Redesigning a minibinder against a DUF6968 protein

The target is a bacterial DUF6968 domain-containing protein: MKKTLVTARFDVVNPEGEQLRLKIAIYRPRPDTRSANGDYRCKVKLAGLRDKTFIHGIDALQALSLALAFVESELRAFSDAGWQFYQPGCADQPVDISACYFPML

The starting minibinder: MLSLEERRRKKDVFVKIMPAAHEGSREGKSEEEVIRELLRAIAEAGEEFSDEEVGLIMLAAYPPPEGMSAREHWQDLIELVKELRKEFQ

Predicted structure:
């Protein structure tokens, strides 16, 4: 049974002005059943934007760390392409994803 | 060693090349072709990524071949990056 580890929701507007809902889900890393050697994969969903993606890693920690990096990277790519993100139900409260969710530390 | 500004610039490149590697994998590009694309993008941005860092990006996008552990695969990717990097010198 696959278990969601974390989720986040946003209202998004694409460059053409269409409004969509985005649900981000990162799942608990699981052993990769196609690997004989105990490798892990981490499922990521960006519902509204892309089909699911599996991020592979040597162990659960690496797979999760890379999954978070993948989410940041994808959201940056959409933001750079002109997509706007808003808190759910708050069309006048834009969200800076990088600053609010992926700050440089 | 790196300043905050230098780390930010490197992070900006990282967040662009990671989706590029995944897209290349989805499109069926070879590991060699994608590594070359990543190395070119890194060089054009004026940044430096170690062979290990490029190999890790590739590991996330390309599953290990049958019978190979992710650790072995990562090492093979690192060696491939080292070899292909010679083309940029």
């Amino acid at each position: 049974m696959k278990k969601t580890l974390v989720t986040a929701r946003f209202d998004v507007v694409n460059p053409e002005g269409e409004q969509l809902r985005l649900k981000i889900a990162i799942y608990r890393p699981r052993p990769d059943t196609r690997s004989a050697n105990g490798d892990y994969r981490c499922k990521v969903k960006l519902a509204g934007l892309r089909d699911k993606t599996f991020i592979h890693g040597i162990d659960a920690l690496q797979a999760l760390s890379l999954a978070l990096a993948f989410v940041e990277s994808e959201l940056r790519a959409f933001s750079d392409a002109g997509w706007q993100f808003y808190q759910p139900g708050c069309a006048d409260q834009p969200v800076d994803i990088s600053a609010c969710y992926f700050p440089m530390l | 060693m790196l300043s905050l500004e230098e780390r930010r610039r490197k992070k900006d490149v990282f967040v662009k090349i990671m989706p590029a590697a995944h897209e290349g994998s989805r499109e069926g590009k070879s590991e060699e072709e994608v590594i070359r694309e990543l190395l070119r993008a890194i060089a054009e941005a004026g940044e430096e990524f170690s062979d290990e860092e490029v190999g890790l990006i590739m590991l996330a996008a390309y599953p290990p071949p049958e019978g190979m552990s992710a650790r072995e695969h990562w090492q093979d990717l690192i060696e491939l990056v080292k070899e292909l990097r010679k083309e940029f010198q």

All structures and binding effects here are predicted from modeled interfaces, not measured.

When R8M+L56S+A60E+G67D is modeled, the complex is destabilized, and the mutant has no reliable placement on the target. In the parent, the best design so far, binder Leu56 and Ala60 in helix 3 rest against the target's Leu66, while Arg8 and Gly67 only graze the target. A charged glutamate may be unwelcome beside that leucine, though the four substitutions cannot be separated.

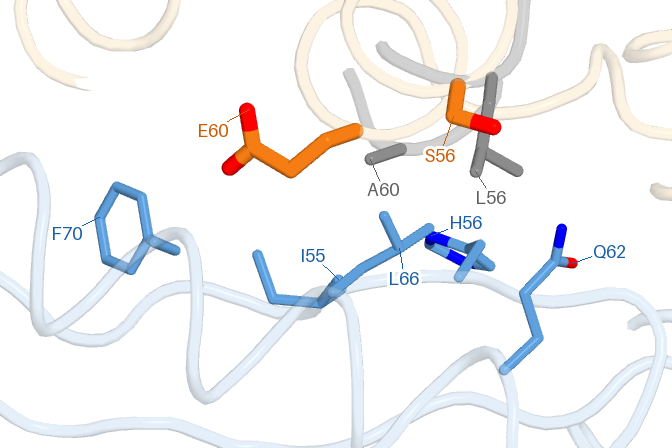
A60E and L56S near target Gln62 and Leu66, with old side chains gray, new ones orange and target residues blue. In every panel, a dashed line is a polar contact in that particular model; the discussion ignores those that don't recur across predictions.

R26H+L59Y+A70Y is predicted to weaken binding, again without a dependable pose. The parent's Ala70, in helix 4, lies against target Asp39 and Ile58 and hydrogen bonds to Asp39 through its backbone. A tyrosine may not fit so close in. The mutant also replaces Arg26, which hydrogen bonds to target Thr53, and Leu59, a marginal contact.

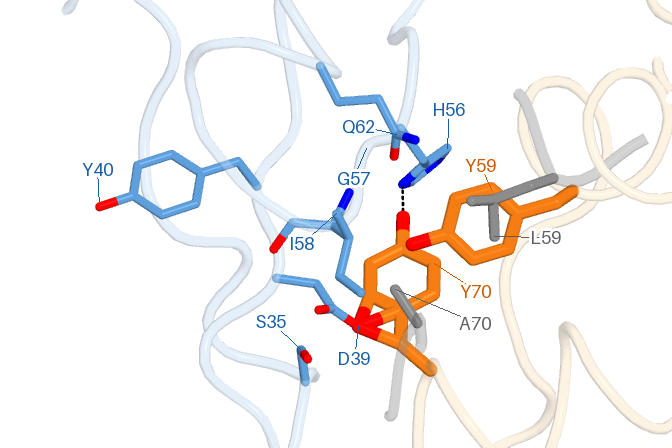
A70Y and L59Y near target Asp39, His56, Ile58 and Gln62.

In this model, M18W+A60R+W74Y appears to leave the binder worse at binding, its position uncertain. Binder Met18, in helix 1, normally covers the target's hydrophobic Leu66, Ala69 and Phe70, and Trp74 leans on target Ile58. Tryptophan at 18 and arginine at 60 could together overcrowd the surface around Leu66.

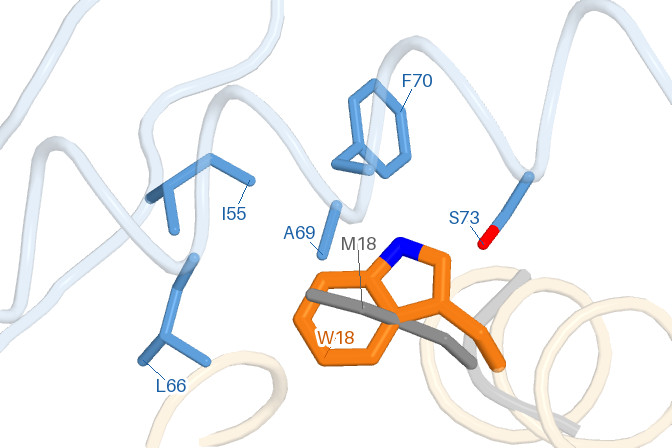
M18W laid onto the parent's pose, beside target Leu66, Ala69 and Phe70.

Modeling K16D+R26F+L56A+L59M gives a less stable complex with no settled arrangement. Binder Lys16 and Leu59 hardly reach the target in the parent. Removing Arg26's hydrogen bonding group and trimming Leu56 away from target Gln62 and Leu66 are plausible costs, but neither is tested alone.

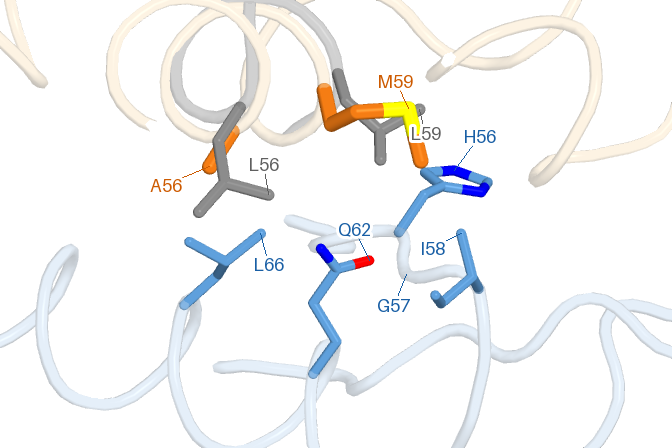
L59M and L56A near target His56, Gln62 and Leu66.

D12Y+R26K+A60M+S69A also lowers predicted binding and leaves the docking unresolved. Tyrosine cannot reproduce the salt bridge from binder Asp12 to target Arg76, and methionine asks for much more room than Ala60 beside target Leu66. Binder Ser69, next to target Asn37, loses its hydroxyl too.

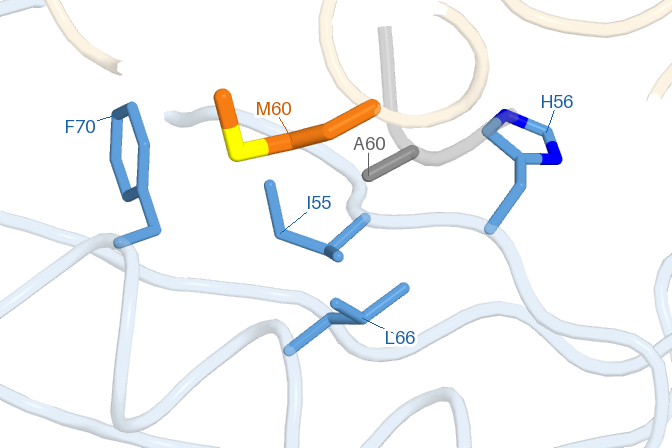
A60M near target Ile55, Leu66 and Phe70.

R7K+D12E+E23K+L56T appears to make the modeled binder no better or worse. Binder Glu12 keeps the salt bridge to target Arg76, and Thr56 still meets Leu66, though not Gln62. Binder Lys7 lacks the arginine's hydrogen bond to the backbone of target Leu105, and Lys23 makes no lasting contact. Binder Met18 also loses target Ala69, and Ala70 its bond to Asp39, so these contacts seem dispensable here. The parent stays.

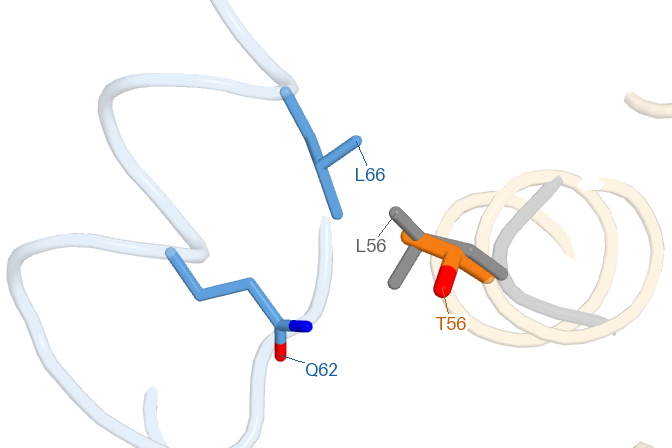
L56T beside target Gln62 and Leu66.

With V15E+H22E+A60Y, the modeled complex is destabilized and the binder cannot be placed with confidence. The parent's Val15 nestles among target Glu72, Ser73 and Arg76, and its His22 lies on Phe70. The new glutamates would put negative charge next to Glu72 and against an aromatic ring, both probably unfavorable, while position 60 again gains bulk.

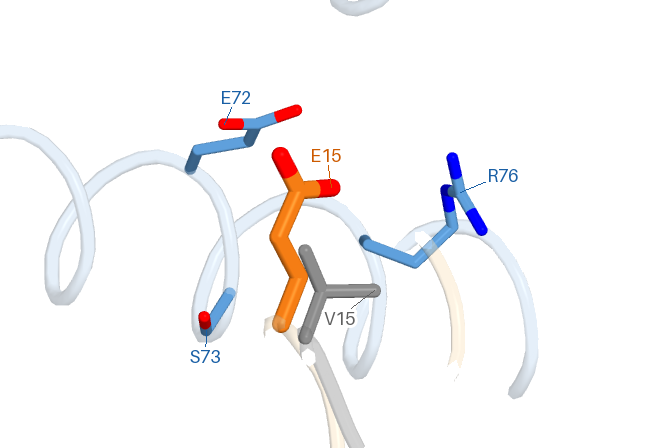
V15E laid onto the parent's pose, among target Glu72, Ser73 and Arg76.

H22L+A60M+G67I is expected to bind more weakly and yields no trustworthy pose. Leucine ought to suit target Phe70 chemically, so shape may be the problem. Methionine could crowd target Leu66, or isoleucine could strain the binder loop where Gly67 brushes target Asn37.

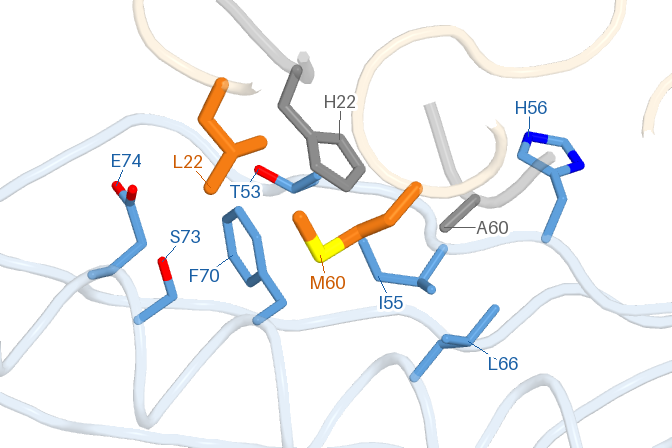
A60M and H22L near target Ile55, Leu66 and Phe70.

In the model, K11M+M18G+P19L+R26M makes a poorer binder with no clear docking position. All four sit in helix 1. The binder gives up Lys11's salt bridge to target Glu72 and Met18's entire hydrophobic side chain, which could explain the decline whatever leucine does in place of Pro19 against target Ser73.

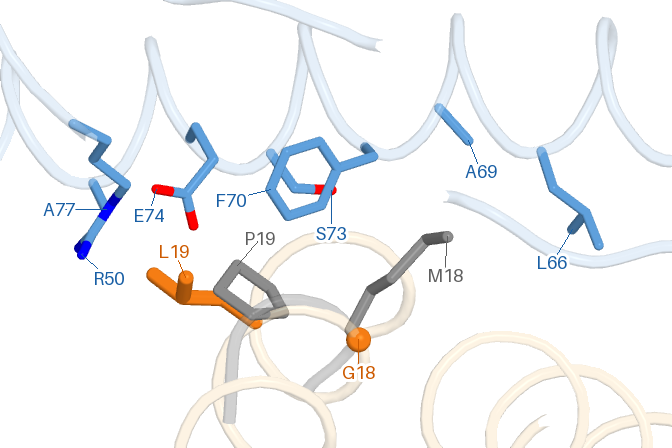
P19L and M18G laid onto the parent's pose, near target Leu66, Ala69, Phe70 and Ser73.

When K11Y+V15T+S69A is modeled, the complex loses stability and its geometry becomes doubtful. Binder Lys11 again loses the charge that pairs with target Glu72. Threonine keeps Val15's shape but adds a hydroxyl to a close contact, which may compound the loss.

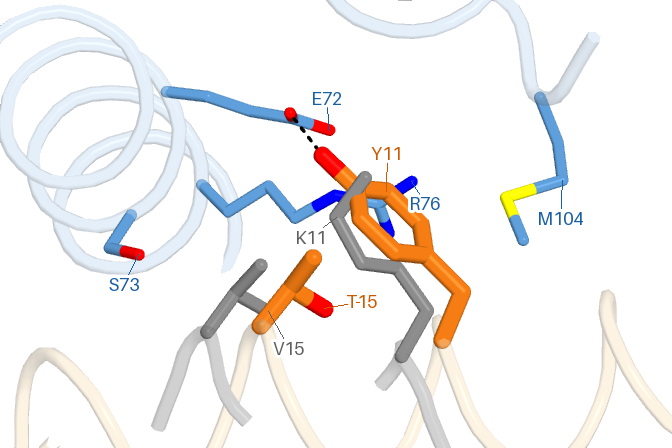
V15T and K11Y near target Glu72, Ser73, Arg76 and Met104.

M18V+H22F+L59S+A70L reduces predicted binding, with no convincing pose. Valine is probably too short to span target Leu66, Ala69 and Phe70 as binder Met18 does, and leucine may be too large for Ala70's place against target Asp39 and Ile58.

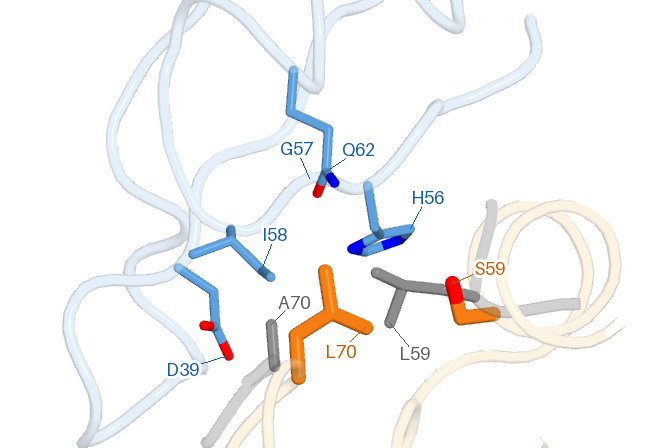
A70L and L59S near target Asp39, His56 and Ile58.

R7L+D12E+S69Q+A70F likewise appears to bind less well in the model, which cannot settle on a placement. Glu12 and the loss of Arg7 were tolerated earlier, so suspicion shifts toward the binder's contacts with target Asn37, Asp39 and Ile58. Every enlargement of Ala70 has come in a weaker mutant, suggesting little room there.

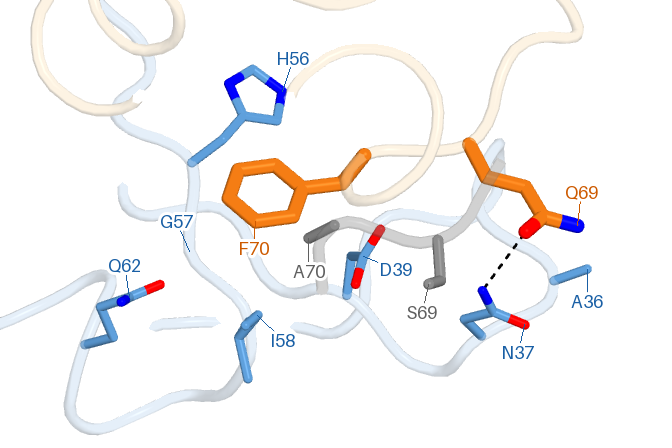
A70F and S69Q near target Asn37, Asp39 and Ile58.

When H22V+D51A+A60V+M68A is modeled, the complex is stabilized. Binder Val60 keeps the contact with target Leu66 and adds Ile55, so a compact hydrophobic group may fill space that larger or charged ones could not use. Binder Val22 only skims target Phe70, Ala51 stays off the interface, and Ala68 remains peripheral, while Glu66 now meets target Arg34. The credit cannot be divided, and all four carry into the new parent.

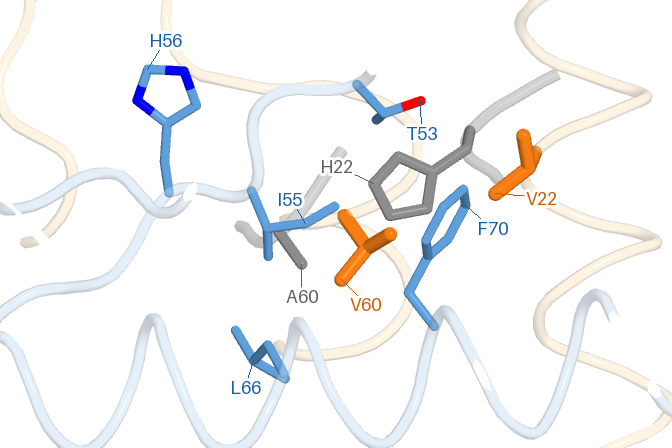
A60V and H22V near target Ile55, Leu66 and Phe70.

P19A alone is predicted to strengthen binding greatly. Binder Ala19 keeps proline's contact with target Ser73 and gives up Ala77, so the benefit seems to arise nearby. Binder Val22 and Val60 now press against target Phe70, although Met18 leaves it, and binder Arg26 forms a salt bridge with target Glu74. Proline disrupts helical hydrogen bonding, and a small, helix-friendly replacement probably lets helix 1 seat better. This mutant becomes the parent.

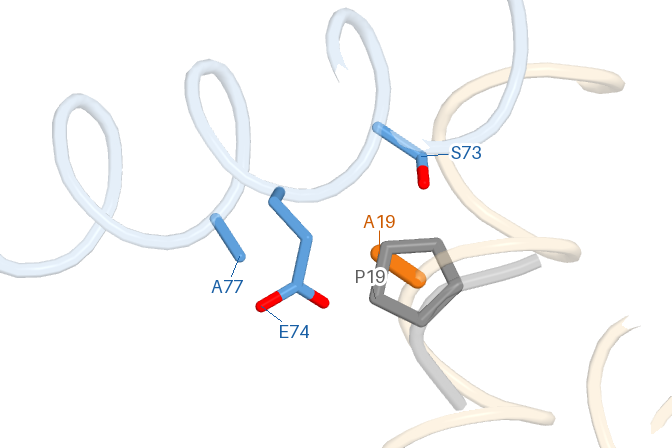
P19A beside target Ser73, Glu74 and Ala77.

In this model, R7I+A19H+S69Q+W74Q appears to leave the binder worse at binding. Binder His19 and Gln74 gain hydrogen bonds to target Glu74 and Gln62, respectively, and Ile7 retains target Met104. But the binder loses Ala19's contact with Ser73, Trp74's with Ile58, Ser69's hydrogen bond to Asn37 and Glu66's salt bridge to Arg34. Its Glu23 also ends up near the like-charged target Glu74. The new bonds apparently do not cover these costs.

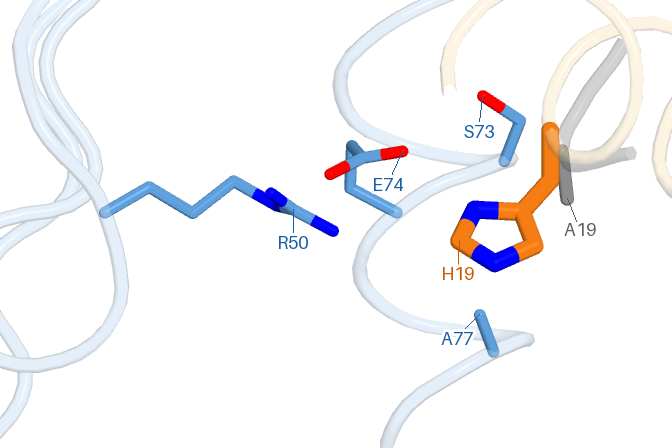
A19H near target Ser73, Glu74 and Ala77.

Modeling M18F+G24L+L56D gives a more stable complex. Binder Phe18 keeps target Ala69 and Ser73 and regains Phe70, plausibly because its ring suits that hydrophobic surface. Binder Asp56 still touches target Leu66, an unlikely partner for an acid, and Leu59 now joins it there. Leu24 makes no steady contact but may firm up helix 1. Although binder Phe14 loses target Ala69 and Glu66 loses its salt bridge, the trio improves the prediction and is carried forward.

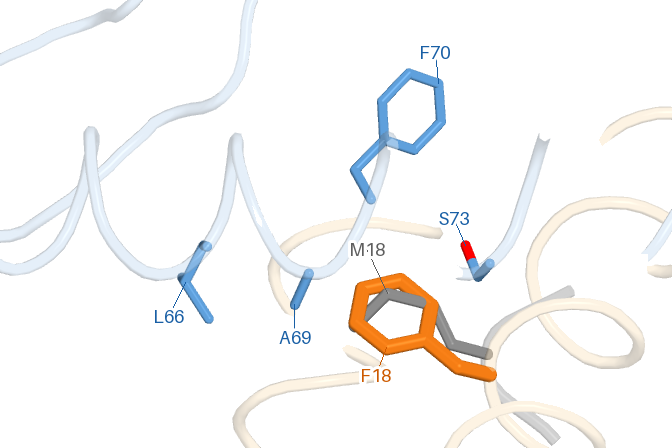
M18F beside target Leu66, Ala69, Phe70 and Ser73.

A19G+D56E+L59E+S69D sharply weakens predicted binding, and no reliable pose remains. Glycine may loosen helix 1 where it meets target Ser73. Binder Glu59 swaps a hydrophobic contact with target Leu66 for a charge, and Asp69, replacing the serine against target Asn37, could be repelled by nearby Asp39.

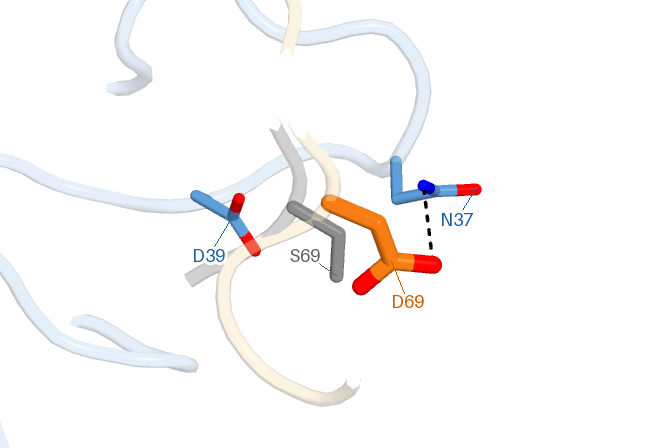
S69D near target Asn37 and Asp39.

L4F+R26K+L59I appears to leave the modeled binder less able to bind. Binder Phe4 gains a contact with target Met104, but Ile59 scarcely reaches Leu66. Binder Lys26 loses arginine's salt bridge to target Glu74 and its packing against Arg50, yet stays near Arg50's positive charge. Keeping a side chain's general chemistry is apparently not enough when its reach changes.

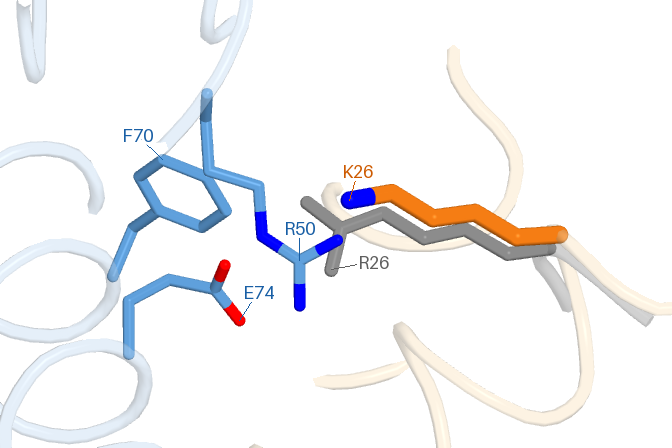
R26K near target Arg50, Phe70 and Glu74.

When E23L+R26L+P63G+E66R is modeled, the complex is strongly destabilized, with no credible placement. Binder Leu26 cannot pair with target Glu74, Gly63 removes the proline ring that rests on target His56, and Arg66 brings a positive charge toward target Arg34. Any of these could contribute.

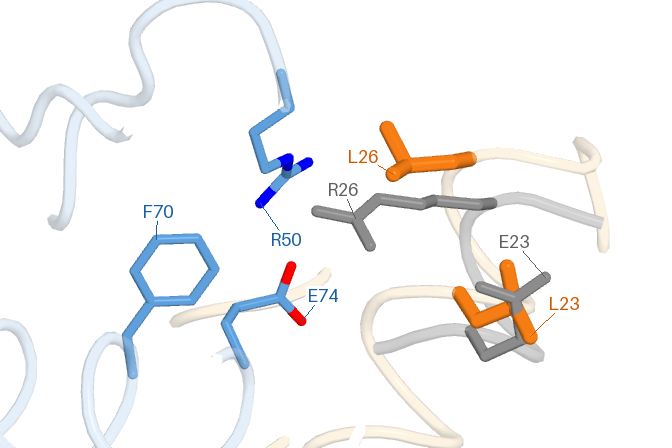
R26L and E23L near target Arg50, Phe70 and Glu74.

The best design, predicted to bind far better than the start and with a confidently modeled interface, carries M18F+P19A+H22V+G24L+D51A+L56D+A60V+M68A: MLSLEERRRKKDVFVKIFAAAVELSREGKSEEEVIRELLRAIAEAGEEFSAEEVGDIMLVAYPPPEGASAREHWQDLIELVKELRKEFQ

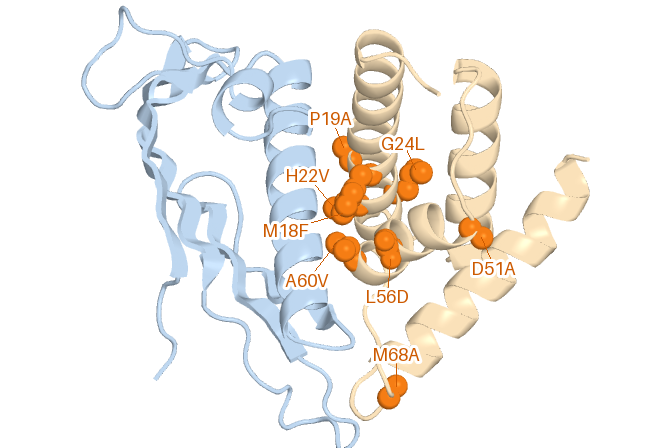
The final complex, with the target pale blue, the binder pale orange and side chains that differ from the start as orange spheres.

The predictions favor a binder that covers the target's Ile55, Leu66, Ala69 and Phe70 with well-fitted hydrophobic side chains: phenylalanine at binder position 18, leucine at 59 and valine at 22 and 60. Position 56 is more forgiving. Against target Ser73 they favor Val15 and a small, helix-forming Ala19, the only substitution tested alone.

Around this core, the preferred charges are binder Lys11 for target Glu72, an acid at 12 for Arg76, and Arg26 for Glu74. Farther along, binder Pro63 and Pro64 rest on target His56, Glu66 on Arg34, Ser69 on Asn37, Ala70 on Asp39, and Arg71 and Trp74 on Ile58. The models argue against proline at 19 and, less firmly because these came in combinations, against bulk at 70, long or charged side chains at 60, shrinking 18 and giving up the salt bridges of helix 1.